# Nanobody replacements against a Macrococcus glutaredoxin family protein

The target is a glutaredoxin family protein from Macrococcus sp. DPC7161, possibly a single domain of it.

Target sequence: MILFTQPNCGLCVDAKIQLDLIKEELKSQSLEIEEINIQTNEDLLQQYMLRVPVLIYRDHIIQEGNIDFVTVLDKLKSLT

Starting nanobody (VHH) sequence: QVKLQESGGGLVQPGESLTLSCAVSVRDFKIIMLGWYRQAPGKQREMVASIVTEYFKMYLDSVKGRFTVSRDNTKNTVKLQMNSLKPEDTAIYYCNALLRRGDEYNEYWGQGTQVTVSS

This is the structural model for those sequences.
């Protein structure tokens, strides 16, 4: 999975806490989350600066803004 | 050291195809994102296609359905398949890489390859 974030982002901190719980729940699937700081690329910044945090699995946006354990797990179940 | 080397550019007729390739030579970096940008004379450089995973690709709207980006992690290469080429696709095409080492991110650019579609 991909998590788009930026510095000084409270919702991004909250999202990482939720994703730590999700990773523990799904550890048997070897799910990896690549965090990408959008400020490292101008096209990522333009597309995501008003939307972070954005959690993506494959070609699907799972959630953005508020990332919560239950919604992410439910969506991952429907896509797997 | 990081090296990006493009190949596959050339002169073609409208409707023809080209495949661009970029070999990425890195040490001590994780390749986060690879992409292709283009710049026509007198215009700003624009993103054409970018790839993070086989499932996460971004395309310029005007090339969607005609161009396909792909990535081979075993060979550290990114390719751009360009089909149904048009004169407006004429530009210098640049390979771009977003690399990570620890918490440090850096962008790297190739020297560019010319693509010319005759009018």
């Amino acid at each position: 999975m991909i998590l788009f974030t930026q510095p000084n982002c409270g919702l991004c901190v909250d999202a990482k806490i939720q994703l730590d719980l999700i990773k523990e729940e799904l550890k048997s699937q070897s799910l990896e989350i690549e965090e990408i700081n959008i400020q490292t690329n101008e096209d990522l910044l333009q597309q995501y600066m008003l939307r972070v945090p954005v959690l993506i699995y494959r070609d699907h946006i799972i959630q953005e803004g508020n990332i919560d354990f239950v919604t992410v797990l439910d969506k991952l179940k429907s896509l797997t | 050291q990081v090296k990006l080397q493009e190949s596959g550019g050339g002169l073609v007729q409208p409707g023809e195809s080209l495949t661009l390739s970029c070999a990425v030579s890195v040490r001590d970096f994780k390749i986060i994102m690879l992409g292709w940008y283009r710049q026509a004379p007198g215009k700003q450089r624009e993103m054409v296609a970018s790839i993070v995973t086989e499932y996460f690709k971004m395309y310029l709207d005007s090339v969607k359905g005609r161009f396909t980006v792909s990535r081979d992690n075993t060979k550290n290469t990114v390719k751009l398949q360009m089909n149904s080429l048009k004169p407006e696709d004429t530009a210098i095409y640049y390979c771009n890489a977003l690399l990570r080492r620890g918490d440090e991110y850096n962008e790297y650019w190739g020297q560019g390859t010319q693509v010319t579609v005759s009018s």

Numbering is sequential along each chain and follows no antibody scheme. The site on the target spans strands (Ile2, Phe4, Glu34, Glu35, Ile36, Ile56, Ile61), helical positions (Thr40, Asp43, Leu44, Gln47, Tyr48) and loops (Asn41, Arg58, Asp59). All structures and binding outcomes here are computed rather than measured.

Initially, the nanobody's CDR2 covers mostly hydrophobic residues, CDR1 and CDR3 meet the target around Glu34 and Asn41, and the framework reaches target Asn41 and Asp43. Each variant is made from and compared with the baseline, the best design so far.

Variant 1. Should N96W be adopted, the target is predicted to be held more tightly. In CDR3, Asn96 only grazes target Asn41, whereas the larger tryptophan rests against it, perhaps filling spare room. Binder Met33 shifts from target Asn41 to Ile36, while binder Met58 and Leu98 lose contact with target Leu44 and Thr40, respectively. N96W is carried forward.

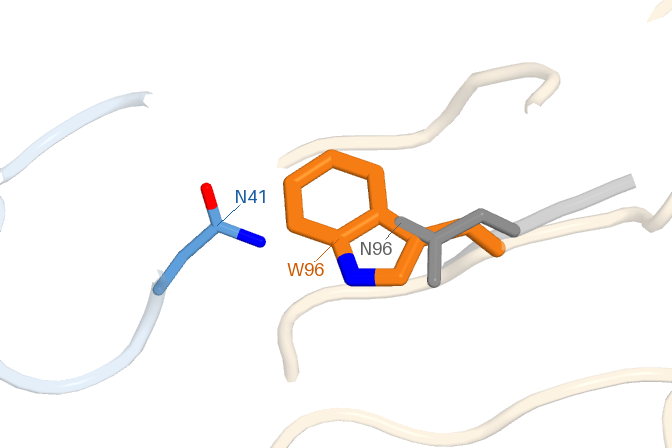
N96W beside target Asn41, with the old side chain gray, the new one orange and the target blue. The close-ups each come from a single predicted structure, whose polar contacts are dashed; only those that persist from model to model count as bonds in the text.

Variant 2. The V52L/Y55H variant shows much poorer predicted binding. In the baseline's CDR2, Val52 lies against target Ile2 and Ile36, and Tyr55 against target Arg58. The variant cannot be placed reliably on the target, so no new contacts are available to explain the loss. The baseline stands.

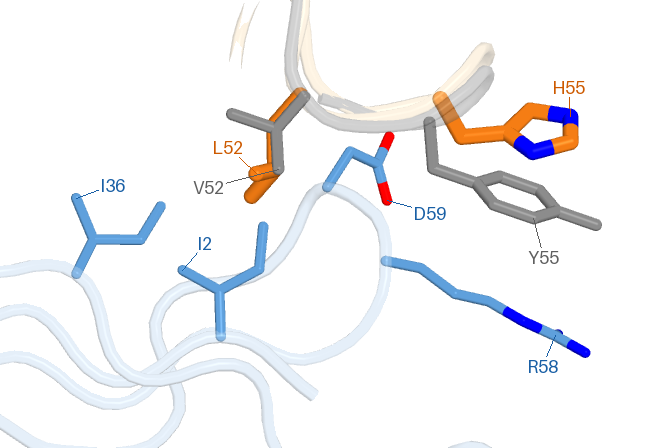
V52L/Y55H laid onto the earlier design's pose, with target Ile2, Ile36, Arg58 and Asp59.

Variant 3. K57R is worth a look, because it is predicted to improve binding. Neither lysine nor arginine at this CDR2 position touches the target steadily, so the benefit may be indirect. Binder Val52 gains contact with target Phe4 and binder Thr53 with target Ile2, while binder Phe56 trades target Phe4 for Asp59 and binder Met33 leaves target Ile36. K57R joins the baseline.

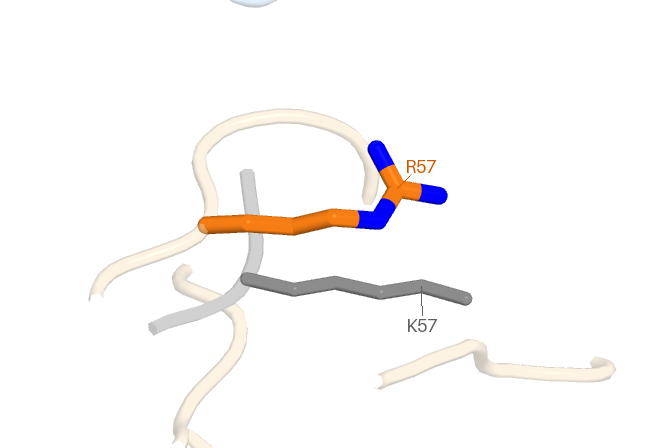
K57R, with no target residue close enough to be drawn.

Variant 4. The complex between the target and the F56Y/E107N variant is modelled as far weaker than the baseline's. In CDR2, Tyr56 keeps phenylalanine's contacts with target Ile56, Asp59 and Ile61. In CDR3, Asn107 retains the hydrogen bond to target Asn41 and adds one to the backbone of target Thr40. These contacts do not explain the loss, though burying a hydroxyl or removing a charge could be costly. Neither replacement is kept.

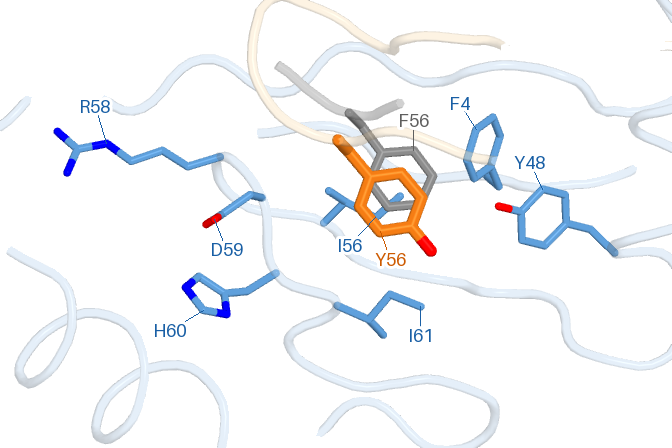
F56Y among target residues including Phe4, Tyr48, Ile56, Asp59 and Ile61.

Variant 5. Should W96Q/Y105T be adopted, a tighter hold on the target is expected. In this comparison, tryptophan and glutamine at binder position 96 both only brush target Asn41. In CDR3, Thr105 keeps tyrosine's contact with target Thr40 but loses its hydrogen bond to the backbone of target Glu35. Binder Lys30 and Thr53 gain packing against target Glu34, and binder Met33 against target Asn41, while binder Tyr55 leaves target Asp59. Smaller side chains may let the loops settle closer, but neither replacement can be credited alone. Both are carried forward.

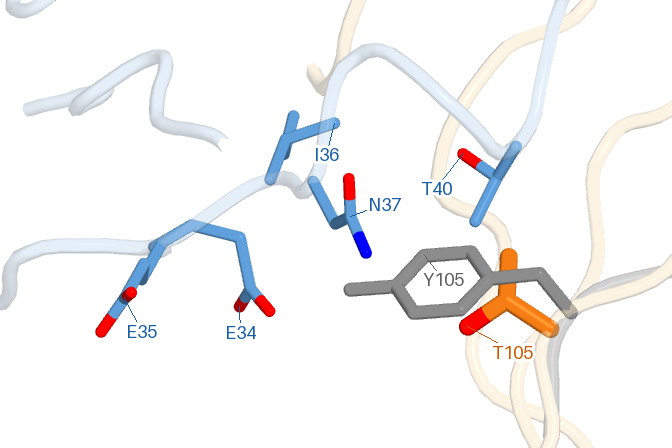
Y105T with target Glu34, Glu35, Ile36, Asn37 and Thr40.

Variant 6. The M33Y variant shows much poorer computed binding. This CDR1 position touches target Asn41 and Leu44 with either side chain, but framework Tyr37 loses its hydrogen bond to target Asn41. A rigid ring may disturb a spot that flexible methionine fits. Met33 stays.

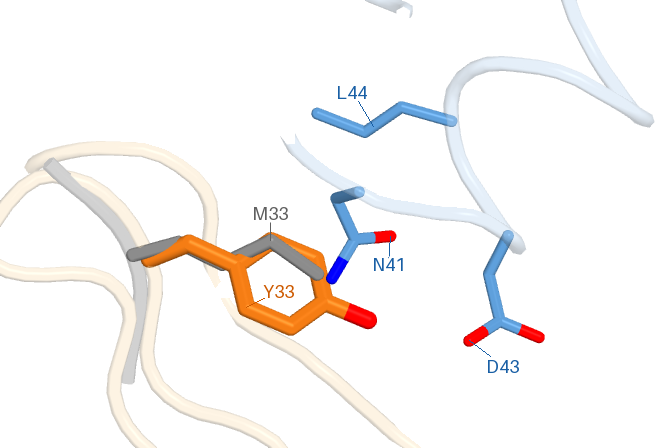
M33Y with target Asn41, Asp43 and Leu44.

Variant 7. L98I/R100G deserves a look, because it is predicted to impair binding severely. In CDR3, position 98 moves from target Thr40 to Asn41, and glycine forfeits Arg100's salt bridge to target Glu34 and hydrogen bond to the backbone of target Glu35. Binder Ile32 also leaves target Glu34, and binder Glu107 loses its hydrogen bond to target Asn41. These losses plausibly outweigh a new salt bridge and backbone hydrogen bond between binder Arg57 and target Asp59. The pair is dropped.

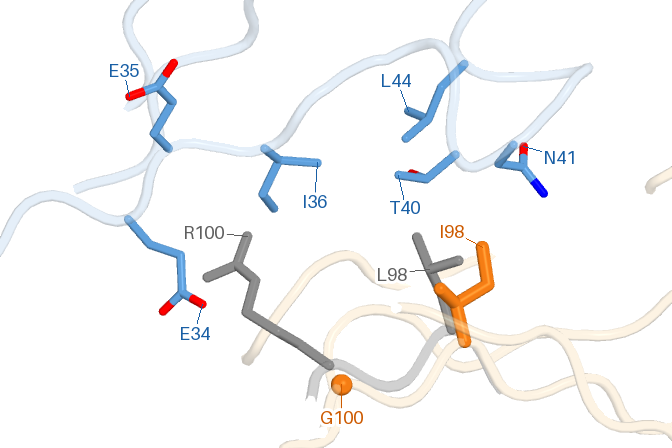
L98I/R100G with target residues including Glu34, Glu35, Thr40 and Asn41.

Variant 8. The complex with the T53Q/Y55K variant is predicted to be less tight than the baseline's. Binder Gln53 touches target Ile2 and Glu34, as threonine does. Binder Lys55 still lies against target Arg58, but puts a positive charge beside another where tyrosine offers a neutral ring. Repulsion is a plausible cause, although T53Q may contribute. The baseline stands.

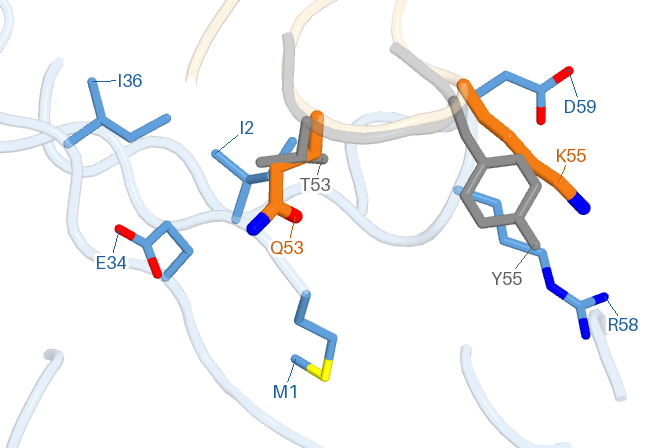
T53Q/Y55K with target residues including Ile2, Glu34 and Arg58.

Variant 9. Should V52L/E107Q be adopted, the target is expected to be held more weakly. Binder Leu52 keeps valine's contacts with target Ile2 and Phe4, and binder Gln107 still hydrogen-bonds to target Asn41, but binder Thr53 slips off target Glu34. Either leucine's different shape or the lost charge could be responsible. Neither replacement is kept.

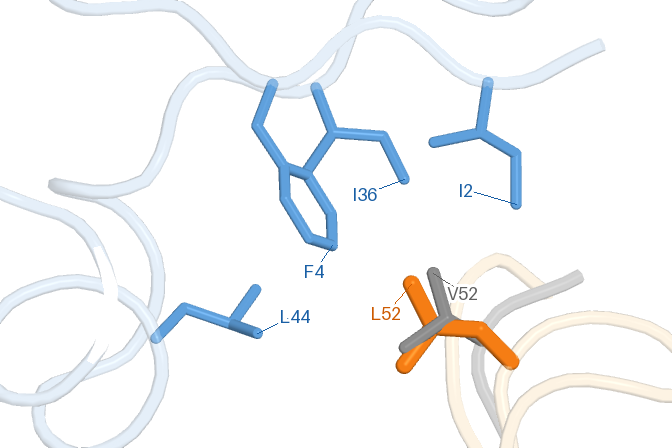
V52L with target Ile2, Phe4, Ile36 and Leu44.

Variant 10. The L98M/T105S variant shows poorer predicted binding. Binder Met98 reaches target Asn41 as well as Thr40, but binder Ser105, lacking threonine's methyl group, scarcely meets target Thr40. Binder Lys30 loses packing against target Glu34, and binder Phe56 against target Ile61. Looser packing overall may explain the result, and the pair is dropped.

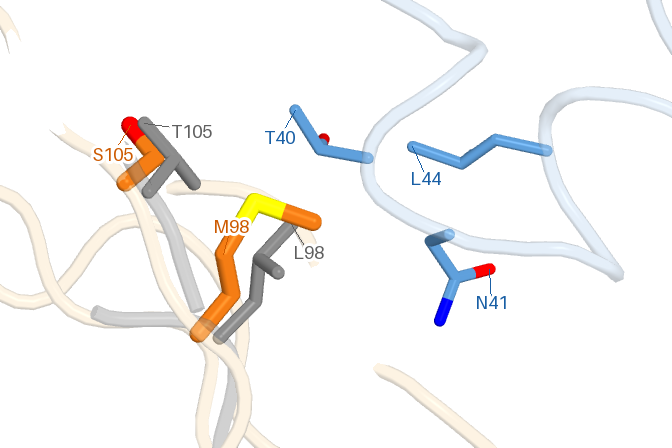
L98M/T105S with target Thr40, Asn41 and Leu44.

Variant 11. V52I is worth a look, because it leaves predicted binding about the same. Isoleucine, branched near the backbone like valine, keeps target Ile2 and Phe4 and adds Ile36. Binder Tyr55 gains target Asp59, but binder Thr53, Phe56 and Met58 lose target Glu34, Ile61 and Tyr48, respectively. Gains and losses seem to cancel, and Val52 stays.

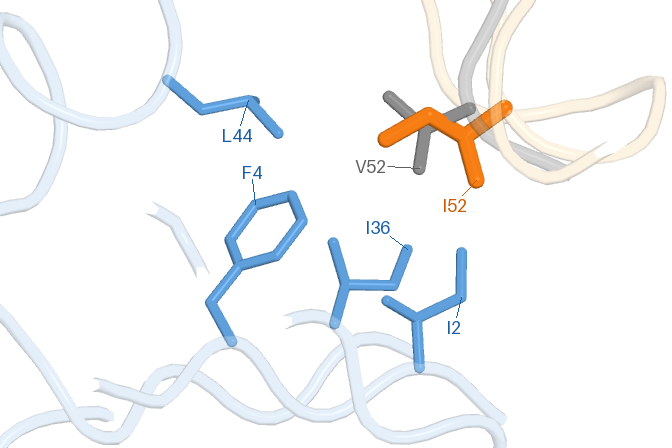
V52I with target Ile2, Phe4, Ile36 and Leu44.

Variant 12. The complex with the M58N variant is computed to be weaker than the baseline's. In CDR2, Met58 rests against target Leu44 and Tyr48, whereas the shorter, polar asparagine only skims target Gln47 and Tyr48. This helical surface probably prefers a longer hydrophobic partner. Met58 stays.

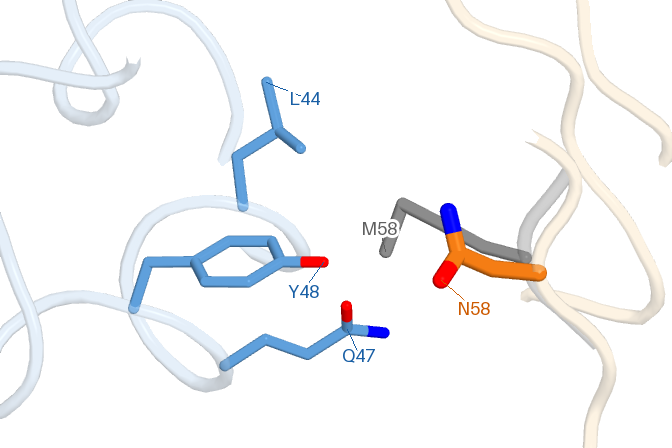
M58N with target Leu44, Gln47 and Tyr48.

Variant 13. Should V52Y/L98Y be adopted, a far weaker hold is predicted. In the baseline, binder Val52 meets target Ile2 and Phe4, and binder Leu98 meets target Thr40. With the two tyrosines, no reliable binding arrangement emerges, so crowding by either ring is only a guess. The baseline stands.

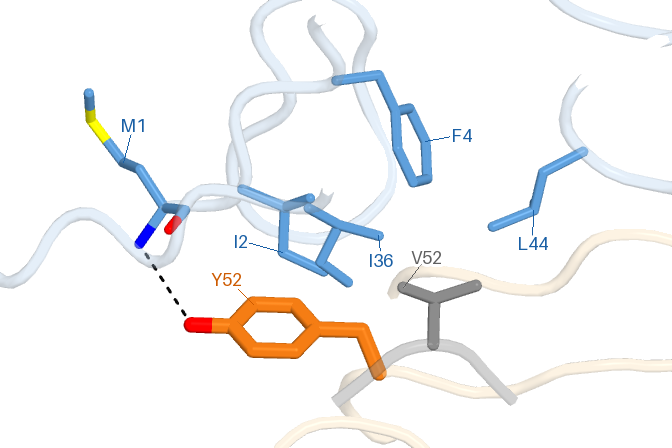
V52Y with target Met1, Ile2, Phe4, Ile36 and Leu44.

Variant 14. The K30R/M33Y variant shows poorer modelled binding. In CDR1, Arg30 preserves lysine's packing and salt bridge with target Glu34. Binder Tyr33 keeps target Asn41 and Leu44, but framework Tyr37 again loses its hydrogen bond to target Asn41. The setback is smaller than with M33Y alone, so arginine may compensate somewhat, though the contacts do not show how. Neither replacement is kept.

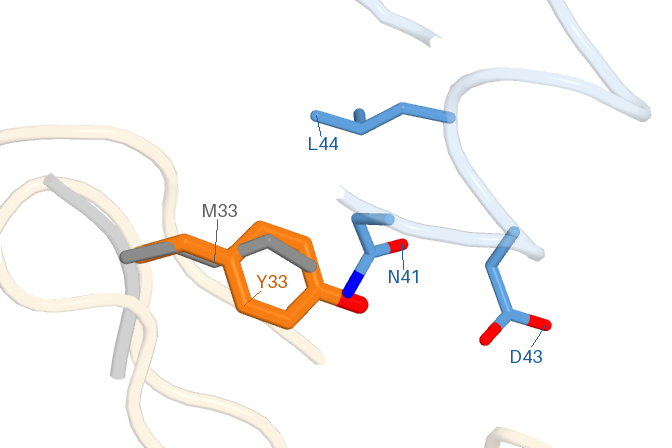
M33Y beside target Asn41, Asp43 and Leu44.

Variant 15. Y55H merits a look, because it hardly moves predicted binding. Histidine lies against target Arg58 as tyrosine does, suggesting that either ring serves. This points toward V52L as the problem in variant 2, although the baseline there is different. Tyr55 stays.

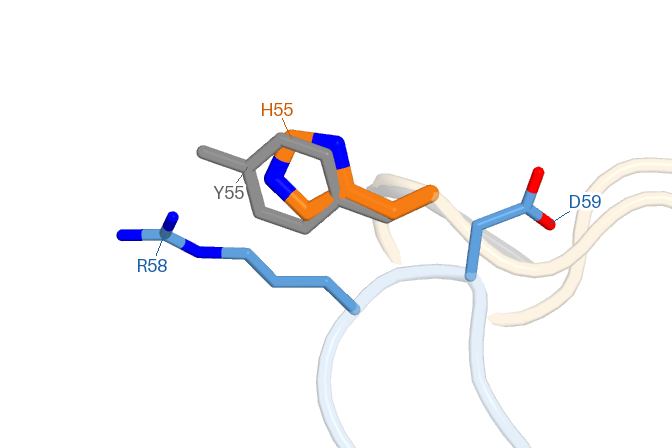
Y55H with target Arg58 and Asp59.

Variant 16. The complex with the V52S variant is predicted to be far less tight than the baseline's. Valine sits against target Ile2 and Phe4, while small, polar serine only grazes target Ile2 and Arg58. Binder Glu54 gains target Arg58, but binder Met33 loses target Asn41 and Leu44, and binder Thr53 loses target Ile2. Hydrophobic packing here appears to support both CDR1 and CDR2. Val52 stays.

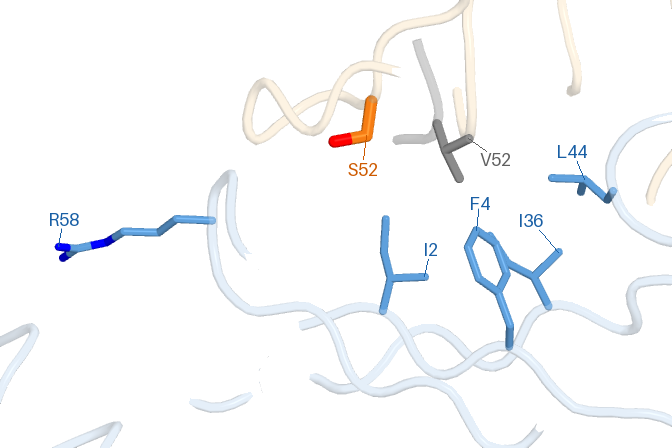
V52S with target Ile2, Phe4, Ile36, Leu44 and Arg58.

The best design overall is variant 5. It carries K57R/N96Q/Y105T relative to the starting nanobody and is predicted to bind far better, with a confidently modelled interface.

Final sequence: QVKLQESGGGLVQPGESLTLSCAVSVRDFKIIMLGWYRQAPGKQREMVASIVTEYFRMYLDSVKGRFTVSRDNTKNTVKLQMNSLKPEDTAIYYCQALLRRGDETNEYWGQGTQVTVSS

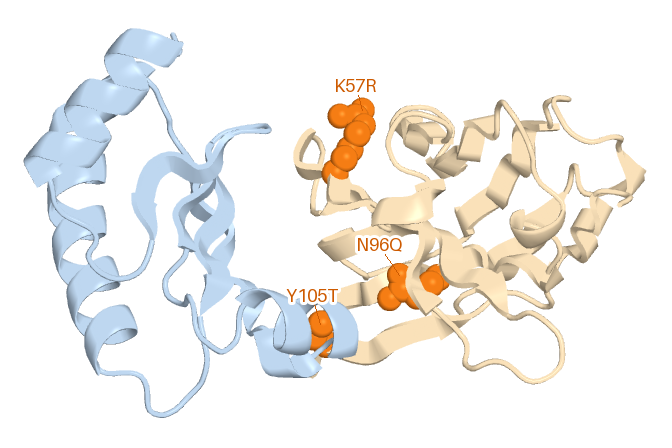
The whole final complex, with the target pale blue, the binder pale orange and the side chains changed by K57R/N96Q/Y105T as orange spheres.

For this target, the predictions favor a hydrophobic CDR2. Valine or isoleucine at binder position 52 covers target Ile2 and Phe4. Binder Phe56 lies among target Phe4, Tyr48, Ile56 and Ile61, and binder Met58 covers target Leu44 and Tyr48. Tyrosine or histidine at binder position 55 suits target Arg58, and binder Arg57 seems to help indirectly.

Beside that patch, they favor positive side chains at binder positions 30 and 100 facing target Glu34. Target Asn41 takes packing from flexible binder Met33 and hydrogen bonds from binder Tyr37 and Glu107. Binder Leu98 and Thr105 cover target Thr40, with Thr105 and Gln96 supported as a pair.

The predictions argue against serine at binder position 52, tyrosine at 33 and asparagine at 58. Leucine or tyrosine at 52, lysine at 55, tyrosine at 56, serine at 105 and the loss of Leu98, Arg100 or Glu107 also look unfavorable, but that evidence comes only from paired replacements.